The target was a lipocalin-like domain-containing protein from Bacteroidota.

Target sequence: MKKLILPILLLAFTLSGCYYDDGPVISLRTPEARLVNKWKYQKFTQNGMDITSTYAHSWAEFKKDKNASFYDDATDYSYYGTWEFSDDFKTLYIDYIDDSSNVWSVDYTILKLRNKEIWMTTDMGSVTQRIELVEY

Starting minibinder sequence: MLTILEFFLEPFKRALKKVERKVAELSPEEIIEYIDFMFVYGEVQKQQGEAVLEKAGLEEEAEEYEKKAEEFEEILEEILEKVKS

In silico complex, binder last:
């Protein structure tokens, strides 16, 4: 009984994880449901420099209605925008809307997406970022 | 204003507004700690912003950006010296 239950439990984990290599092993939530939360920065590297300390009191929030907000504590300023996943959930598209109604777009590659942890990267030519978020 | 340089400089303008507010609100000991954080912020912004502008081929903009970042840091130094005197 116990030996049979253990193999079945392991199979259930692998079968339920459409992101087995890149996502959570034990979560049953959709990728969108995992993203919808408020997040703080555990690690922020830009162009090879660890800039985490300047984001110590900053945060990011993704809402169910597809709105996103990003608070920059150093400047006491919030950026607003929208989020959307690619069809395979490996890319997170973020559109920022500035004060002049210009749209700035960033494509993040998702490396890890769990209930309390997100790792993502972008390479925009002149800017390369690696960001680790944890639940606020 | 929609220039690339102006976009890069807006964070410094916002940061100075916050610095002015915090200096008016905080005790001398708290100001020292806050300004130390803002020095780290300024140095990170200088290095990162200049590098990004240089990689984009915007070398004149990178030079002006560096000067503005140094002006920001000079203001922080003046505040810190006033508090410690």
């Amino acid at each position: 009984m116990k030996k049979l239950i253990l193999p079945i439990l392991l199979l259930a984990f692998t079968l339920s994880g459409c992101y087995y290599d890149d996502g959570p092993v034990i979560s049953l939530r959709t990728p969108e449901a995992r993203l919808v939360n408020k997040w703080k920065y555990q690690k922020f590297t830009q162009n090879g420099m660890d800039i985490t300390s300047t984001y110590a009191h900053s945060w990011a929030e993704f809402k169910k209605d597809k709105n996103a907000s990003f608070y920059d504590d150093a400047t006491d300023y919030s950026y607003y925008g929208t989020w959307e996943f690619s069809d395979d959930f490996k890319t997170l598209y973020i559109d920022y809307i500035d004060d002049s109604s210009n749209v700035w777009s960033v494509d993040y590659t998702i490396l890890k997406l769990r209930n309390k942890e997100i790792w993502m990267t972008t390479d925009m030519g002149s800017v390369t970022q690696r960001i680790e978020l944890v639940e606020y | 204003m929609l220039t690339i340089l102006e976009f890069f400089l807006e964070p410094f303008k916002r940061a100075l507004k916050k610095v002015e507010r915090k200096v008016a609100e905080l005790s001398p000991e708290e100001i020292i700690e806050y300004i130390d954080f803002m020095f780290v912020y300024g140095e990170v912004q200088k290095q990162q912003g200049e590098a990004v502008l240089e990689k984009a081929g915007l070398e004149e903009e990178a030079e002006e950006y560096e000067k503005k970042a140094e002006e920001f840091e000079e203001i922080l130094e003046e505040i810190l010296e006033k508090v410690k005197s």

All structures and outcomes described here were computed, and none has been tested experimentally.

The first candidate, Y41H in the binder's second helix, was predicted to bind much worse than the starting design, which served as the reference. Histidine met the same target residues as tyrosine, T54 and A74, but the binder shifted, and its K18, V44 and Q48 lost contacts while others formed. The smaller, more polar ring may have supported this patch less well.

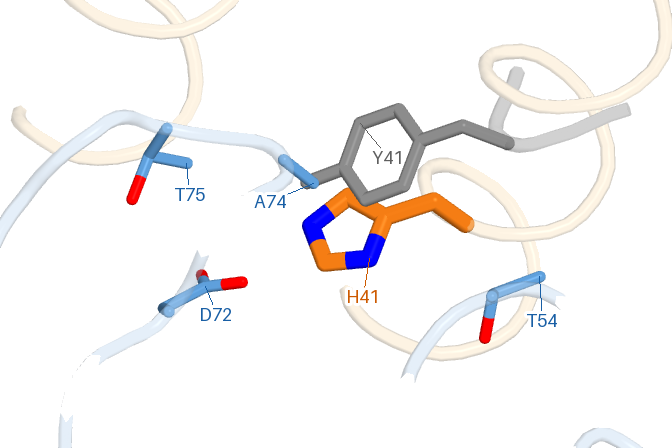
Y41H with target T54, D72, A74 and T75; close-ups show the old side chain in gray, the new in orange and target residues in blue. Each close-up shows one of several predicted models, with close polar atoms joined by dashes; a bond that most other predictions lack is treated as absent in the text.

L2T, in the binder's N-terminal loop, was predicted to be tolerated, with no gain over the reference. Leucine had only grazed target S100 and N102, and threonine made no lasting contact, so there was probably little to lose.

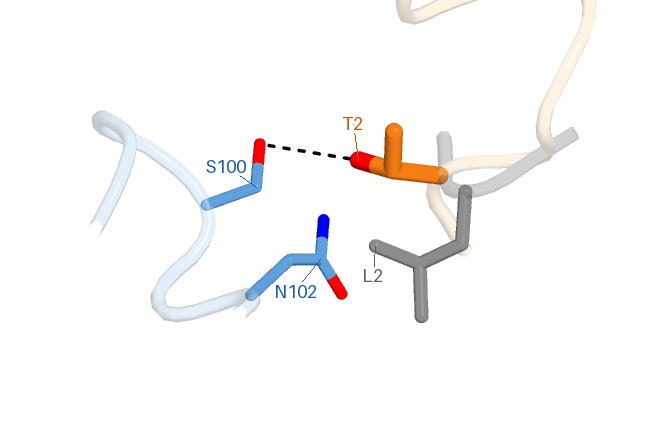
L2T with target S100 and N102.

In the first helix, R21H was expected to reduce affinity sharply. Arginine had formed a salt bridge with target D76, whereas the candidate could not be placed reliably on the target. Histidine is shorter and mostly uncharged at neutral pH, making it a likely poor partner for the aspartate.

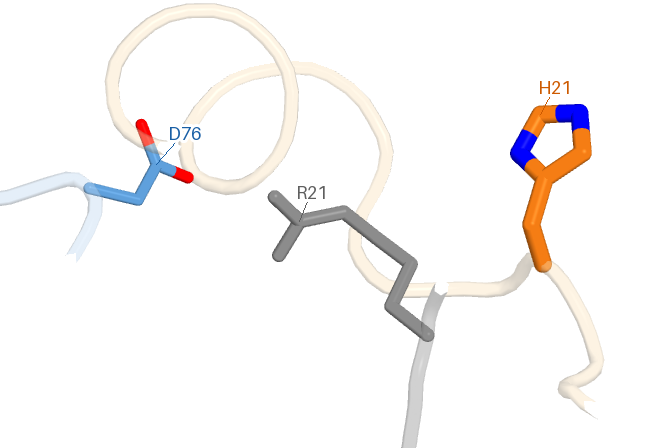
R21H superposed on the reference pose, with target D76.

E43M, in the second helix, was predicted to be advantageous and became the reference. Glutamate had made no persistent target contact, while methionine lay against M49 in a target loop, suggesting that a nonpolar side chain suited this spot. The binder also moved: its F8 reached target W104 and its Y41 hydrogen-bonded to target D72, while its V44 left target T54 and its Q48 lost hydrogen bonding to target Q46. The benefit may therefore have come partly from the new pose.

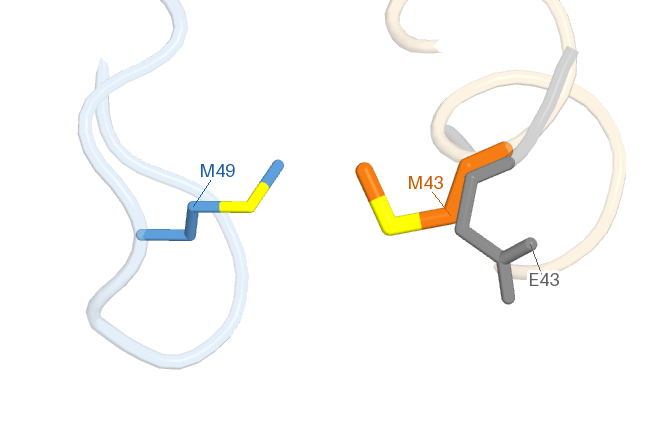
E43M with target M49, the earlier binder superposed on the new pose.

Further along that helix, Q48F was predicted to be highly damaging. In the reference, glutamine rested against target M124 and hydrogen-bonded to target Q129; with phenylalanine, no dependable binding arrangement emerged. A bulky ring without polar groups was probably ill suited to this partly polar site.

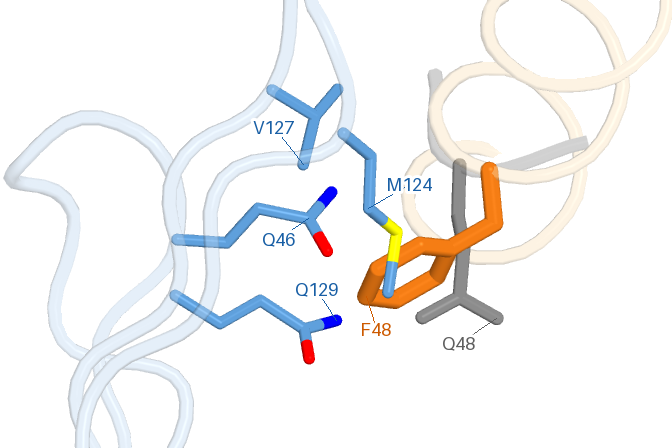
Q48F superposed on the reference pose, with target Q46, M124, V127 and Q129.

The candidate carrying R14T in the first helix was predicted to bind far worse. Threonine retained arginine's contacts with target T75 and Y77, and binder E10, P11 and A15 gained contacts with the same patch, so the contacts did not explain the result. Arginine's length and charge may have mattered beside the aromatic Y77 and acidic D76 of the target.

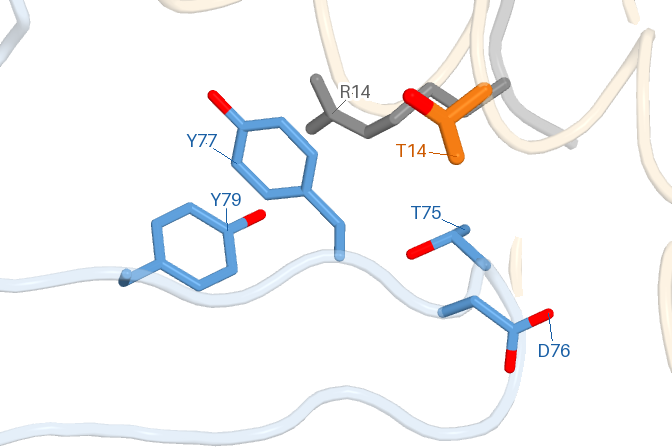
R14T with target T75, D76, Y77 and Y79.

A large drop in affinity was expected for P11K, about one turn earlier. Proline had only brushed target T75 and Y79, yet lysine left the binder's placement uncertain. A charged group may have been hard to accommodate against this largely aromatic surface.

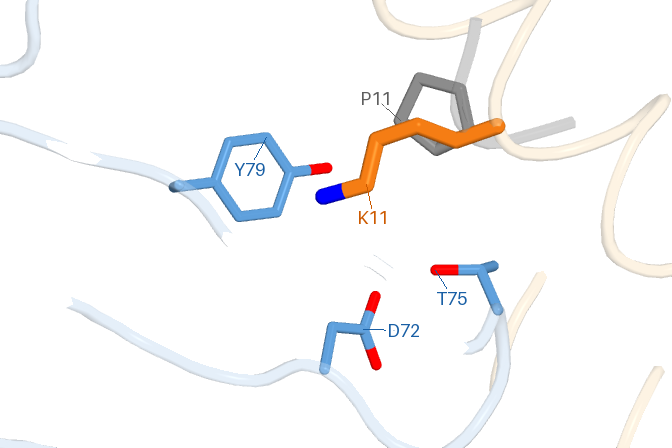
P11K superposed on the reference pose, with target D72, T75 and Y79.

F7M, also in the first helix, left predicted affinity essentially unchanged. Phenylalanine had contacted target Y79 and D98, and methionine kept only D98. The contact with Y79 thus appeared dispensable in this design.

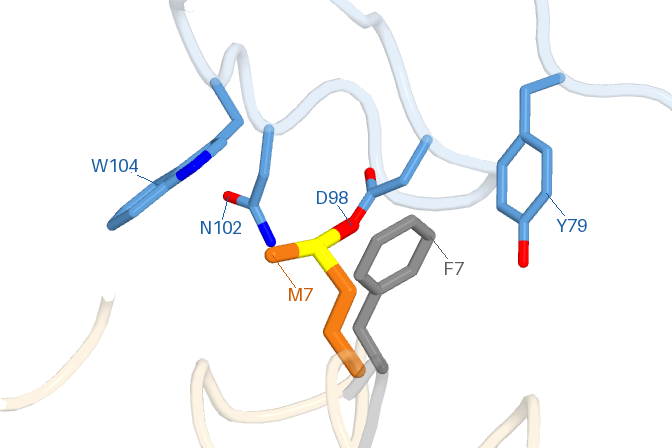
F7M with target Y79, D98, N102 and W104.

In the second helix, V44M was predicted to be damaging. Methionine preserved valine's backbone hydrogen bond to target Q46 and its contact with target I51, and also reached target Y55. The loss was not evident from these contacts, although a long, flexible chain may have fitted less well than a compact, branched one.

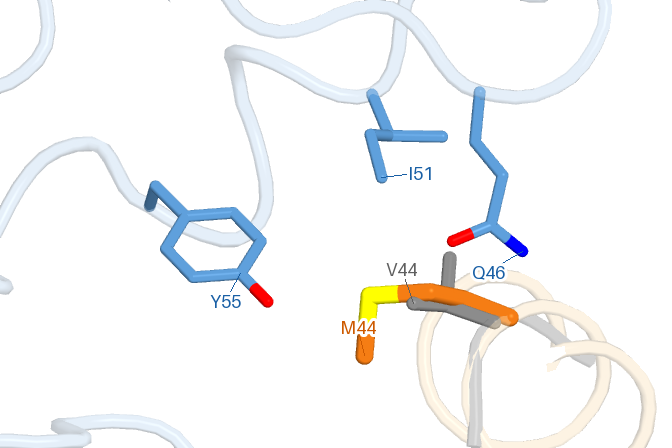
V44M with target Q46, I51 and Y55.

V44I was predicted to bind about as well as the reference. Isoleucine kept the same interactions with target Q46 and I51 and added target T54, while binder K18 gained a hydrogen bond to the backbone of target A74. Its tolerance was consistent with a preference for branching close to the backbone, but valine was retained.

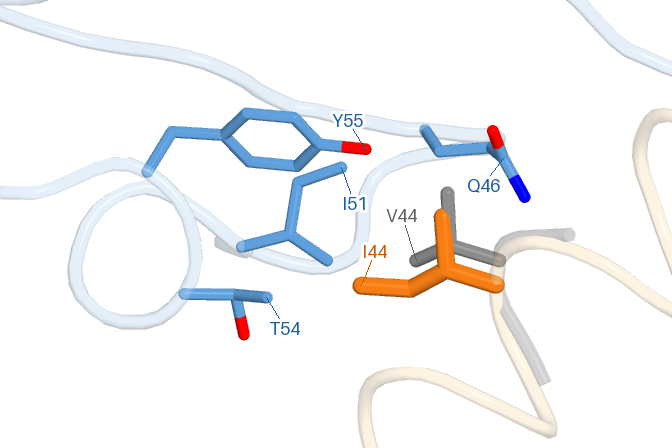
V44I with target Q46, I51, T54 and Y55.

F8I, in the first helix, was expected to have little effect on affinity. Phenylalanine's contact with target W104 disappeared, and isoleucine found no stable partner. Elsewhere, binder Q48 switched its hydrogen bond from target Q129 to Q46, and binder E54 bonded to target S126. Either the ring contributed little or these adjustments offset its loss.

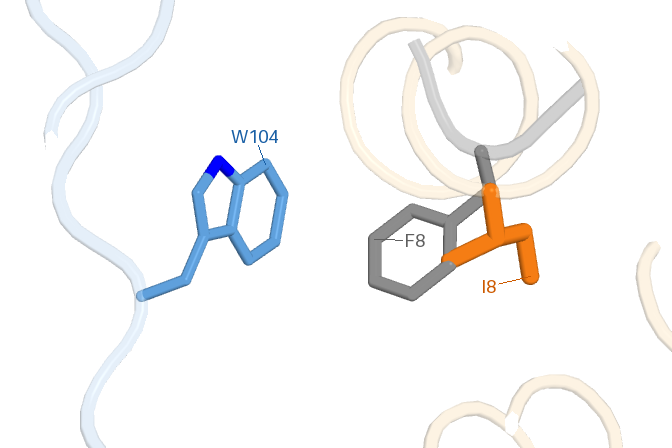
F8I with target W104.

The change A15P was predicted to be severely damaging. Alanine had made only marginal contact with target T75, but the proline candidate had no well-defined position on the target. Proline lacks a backbone amide hydrogen and probably distorted the first helix between R14 and K18, both of which engaged the target.

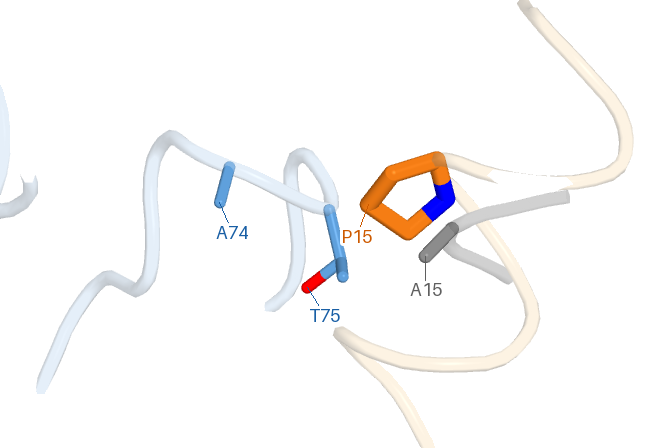
A15P superposed on the reference pose, with target A74 and T75.

Q48I was expected to reduce affinity greatly. Glutamine's interactions with target M124 and Q129 gave way to a complex that could not be modelled with confidence. As both an aromatic and an aliphatic replacement fared badly, the site seemed to need a slender, polar side chain. The particular bond to Q129 was unlikely to be the whole reason, since F8I had lost it without a predicted penalty.

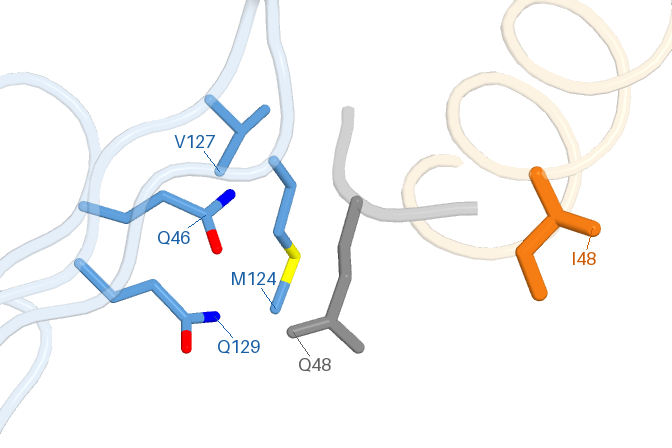
Q48I superposed on the reference pose, with target Q46, M124, V127 and Q129.

With F37Y in the second helix, the binder was predicted to bind worse. Phenylalanine had nestled against target T54 and A74, whereas tyrosine exchanged those contacts for a hydrogen bond to the T54 backbone. The polar interaction apparently did not repay the lost packing.

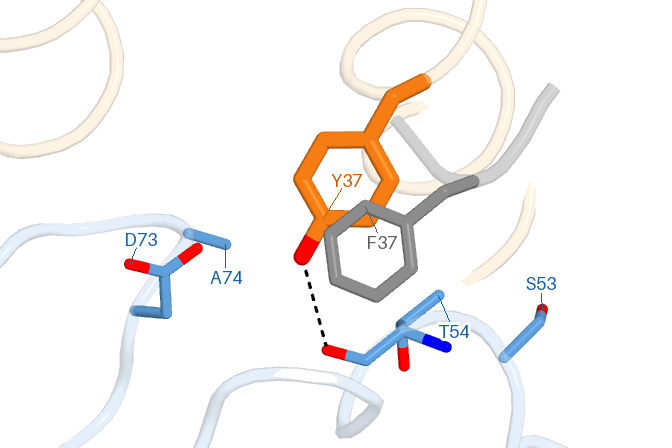
F37Y with target S53, T54, D73 and A74.

F7L was predicted to be tolerated but offered no advantage. Like methionine, leucine stayed in contact with target D98 and gave up target Y79, again suggesting that binder position 7 did not require an aromatic ring.

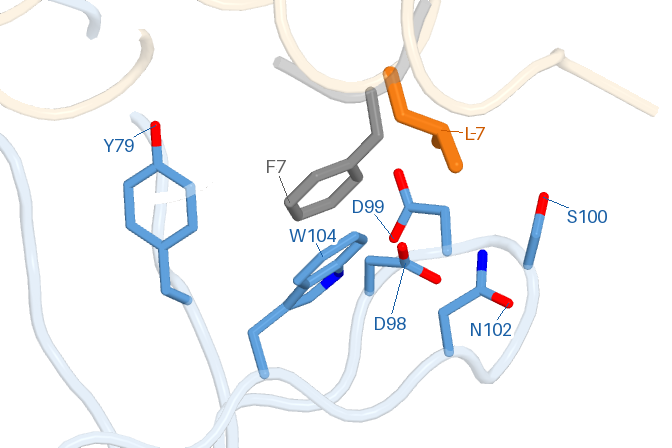
F7L with target Y79, D98, D99, S100, N102 and W104.

P11L was expected to enhance affinity substantially and became the reference. In place of proline's faint contacts with target T75 and Y79, leucine sat against target Y77. Binder I4 also gained contact with target V103, while binder Q48 lost its hydrogen bond to target Q129. Leucine may have made the first helix more regular, but lysine also favors helices and had fared poorly, so nonpolar contact with the tyrosine was probably important.

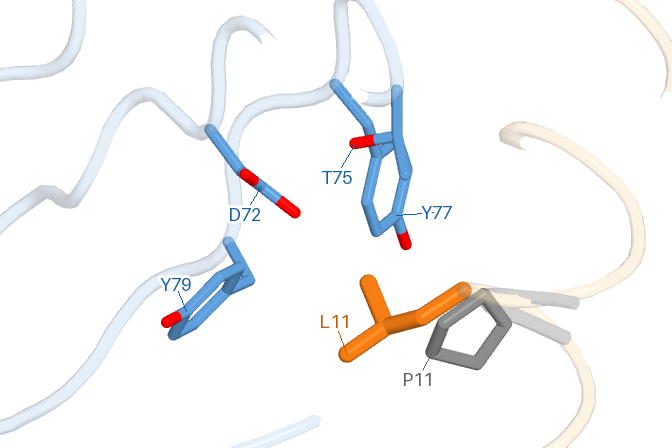
P11L with target D72, T75, Y77 and Y79.

The best design overall combined E43M and P11L. It was predicted to bind far better than the starting design, and its interface was modelled with confidence.

Final sequence: MLTILEFFLELFKRALKKVERKVAELSPEEIIEYIDFMFVYGMVQKQQGEAVLEKAGLEEEAEEYEKKAEEFEEILEEILEKVKS

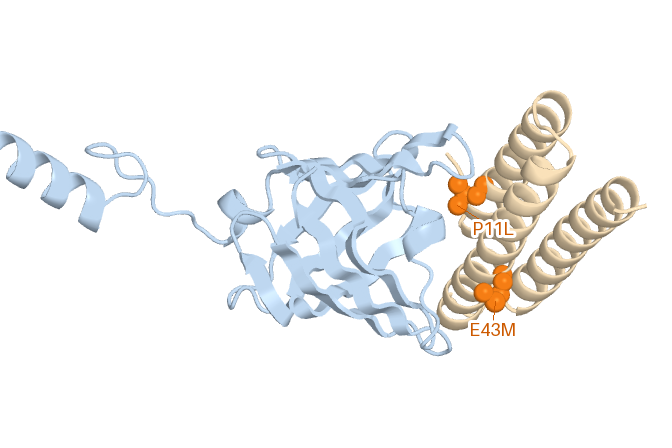
The final complex, with the target in pale blue, the binder in pale orange and side chains that differ from the start as orange spheres.

Against this target, the predictions favored a first helix with nonpolar leucine at position 11 and long, basic R14 beside target Y77, followed by R21 paired with target D76. Binder K18 also formed salt bridges with target D73 and D76, although it was never varied. In the second helix, they favored F37 and Y41 over target T54 and A74, methionine at 43 against target M49, valine or isoleucine at 44 against target I51, and polar Q48 near target M124. Binder positions 2, 7 and 8 accepted the replacements tried. The changes to avoid, according to the predictions, were lysine at 11, proline at 15, shorter substitutes for R14 or R21, an added hydroxyl at 37, histidine at 41, methionine at 44 and bulky nonpolar residues at 48.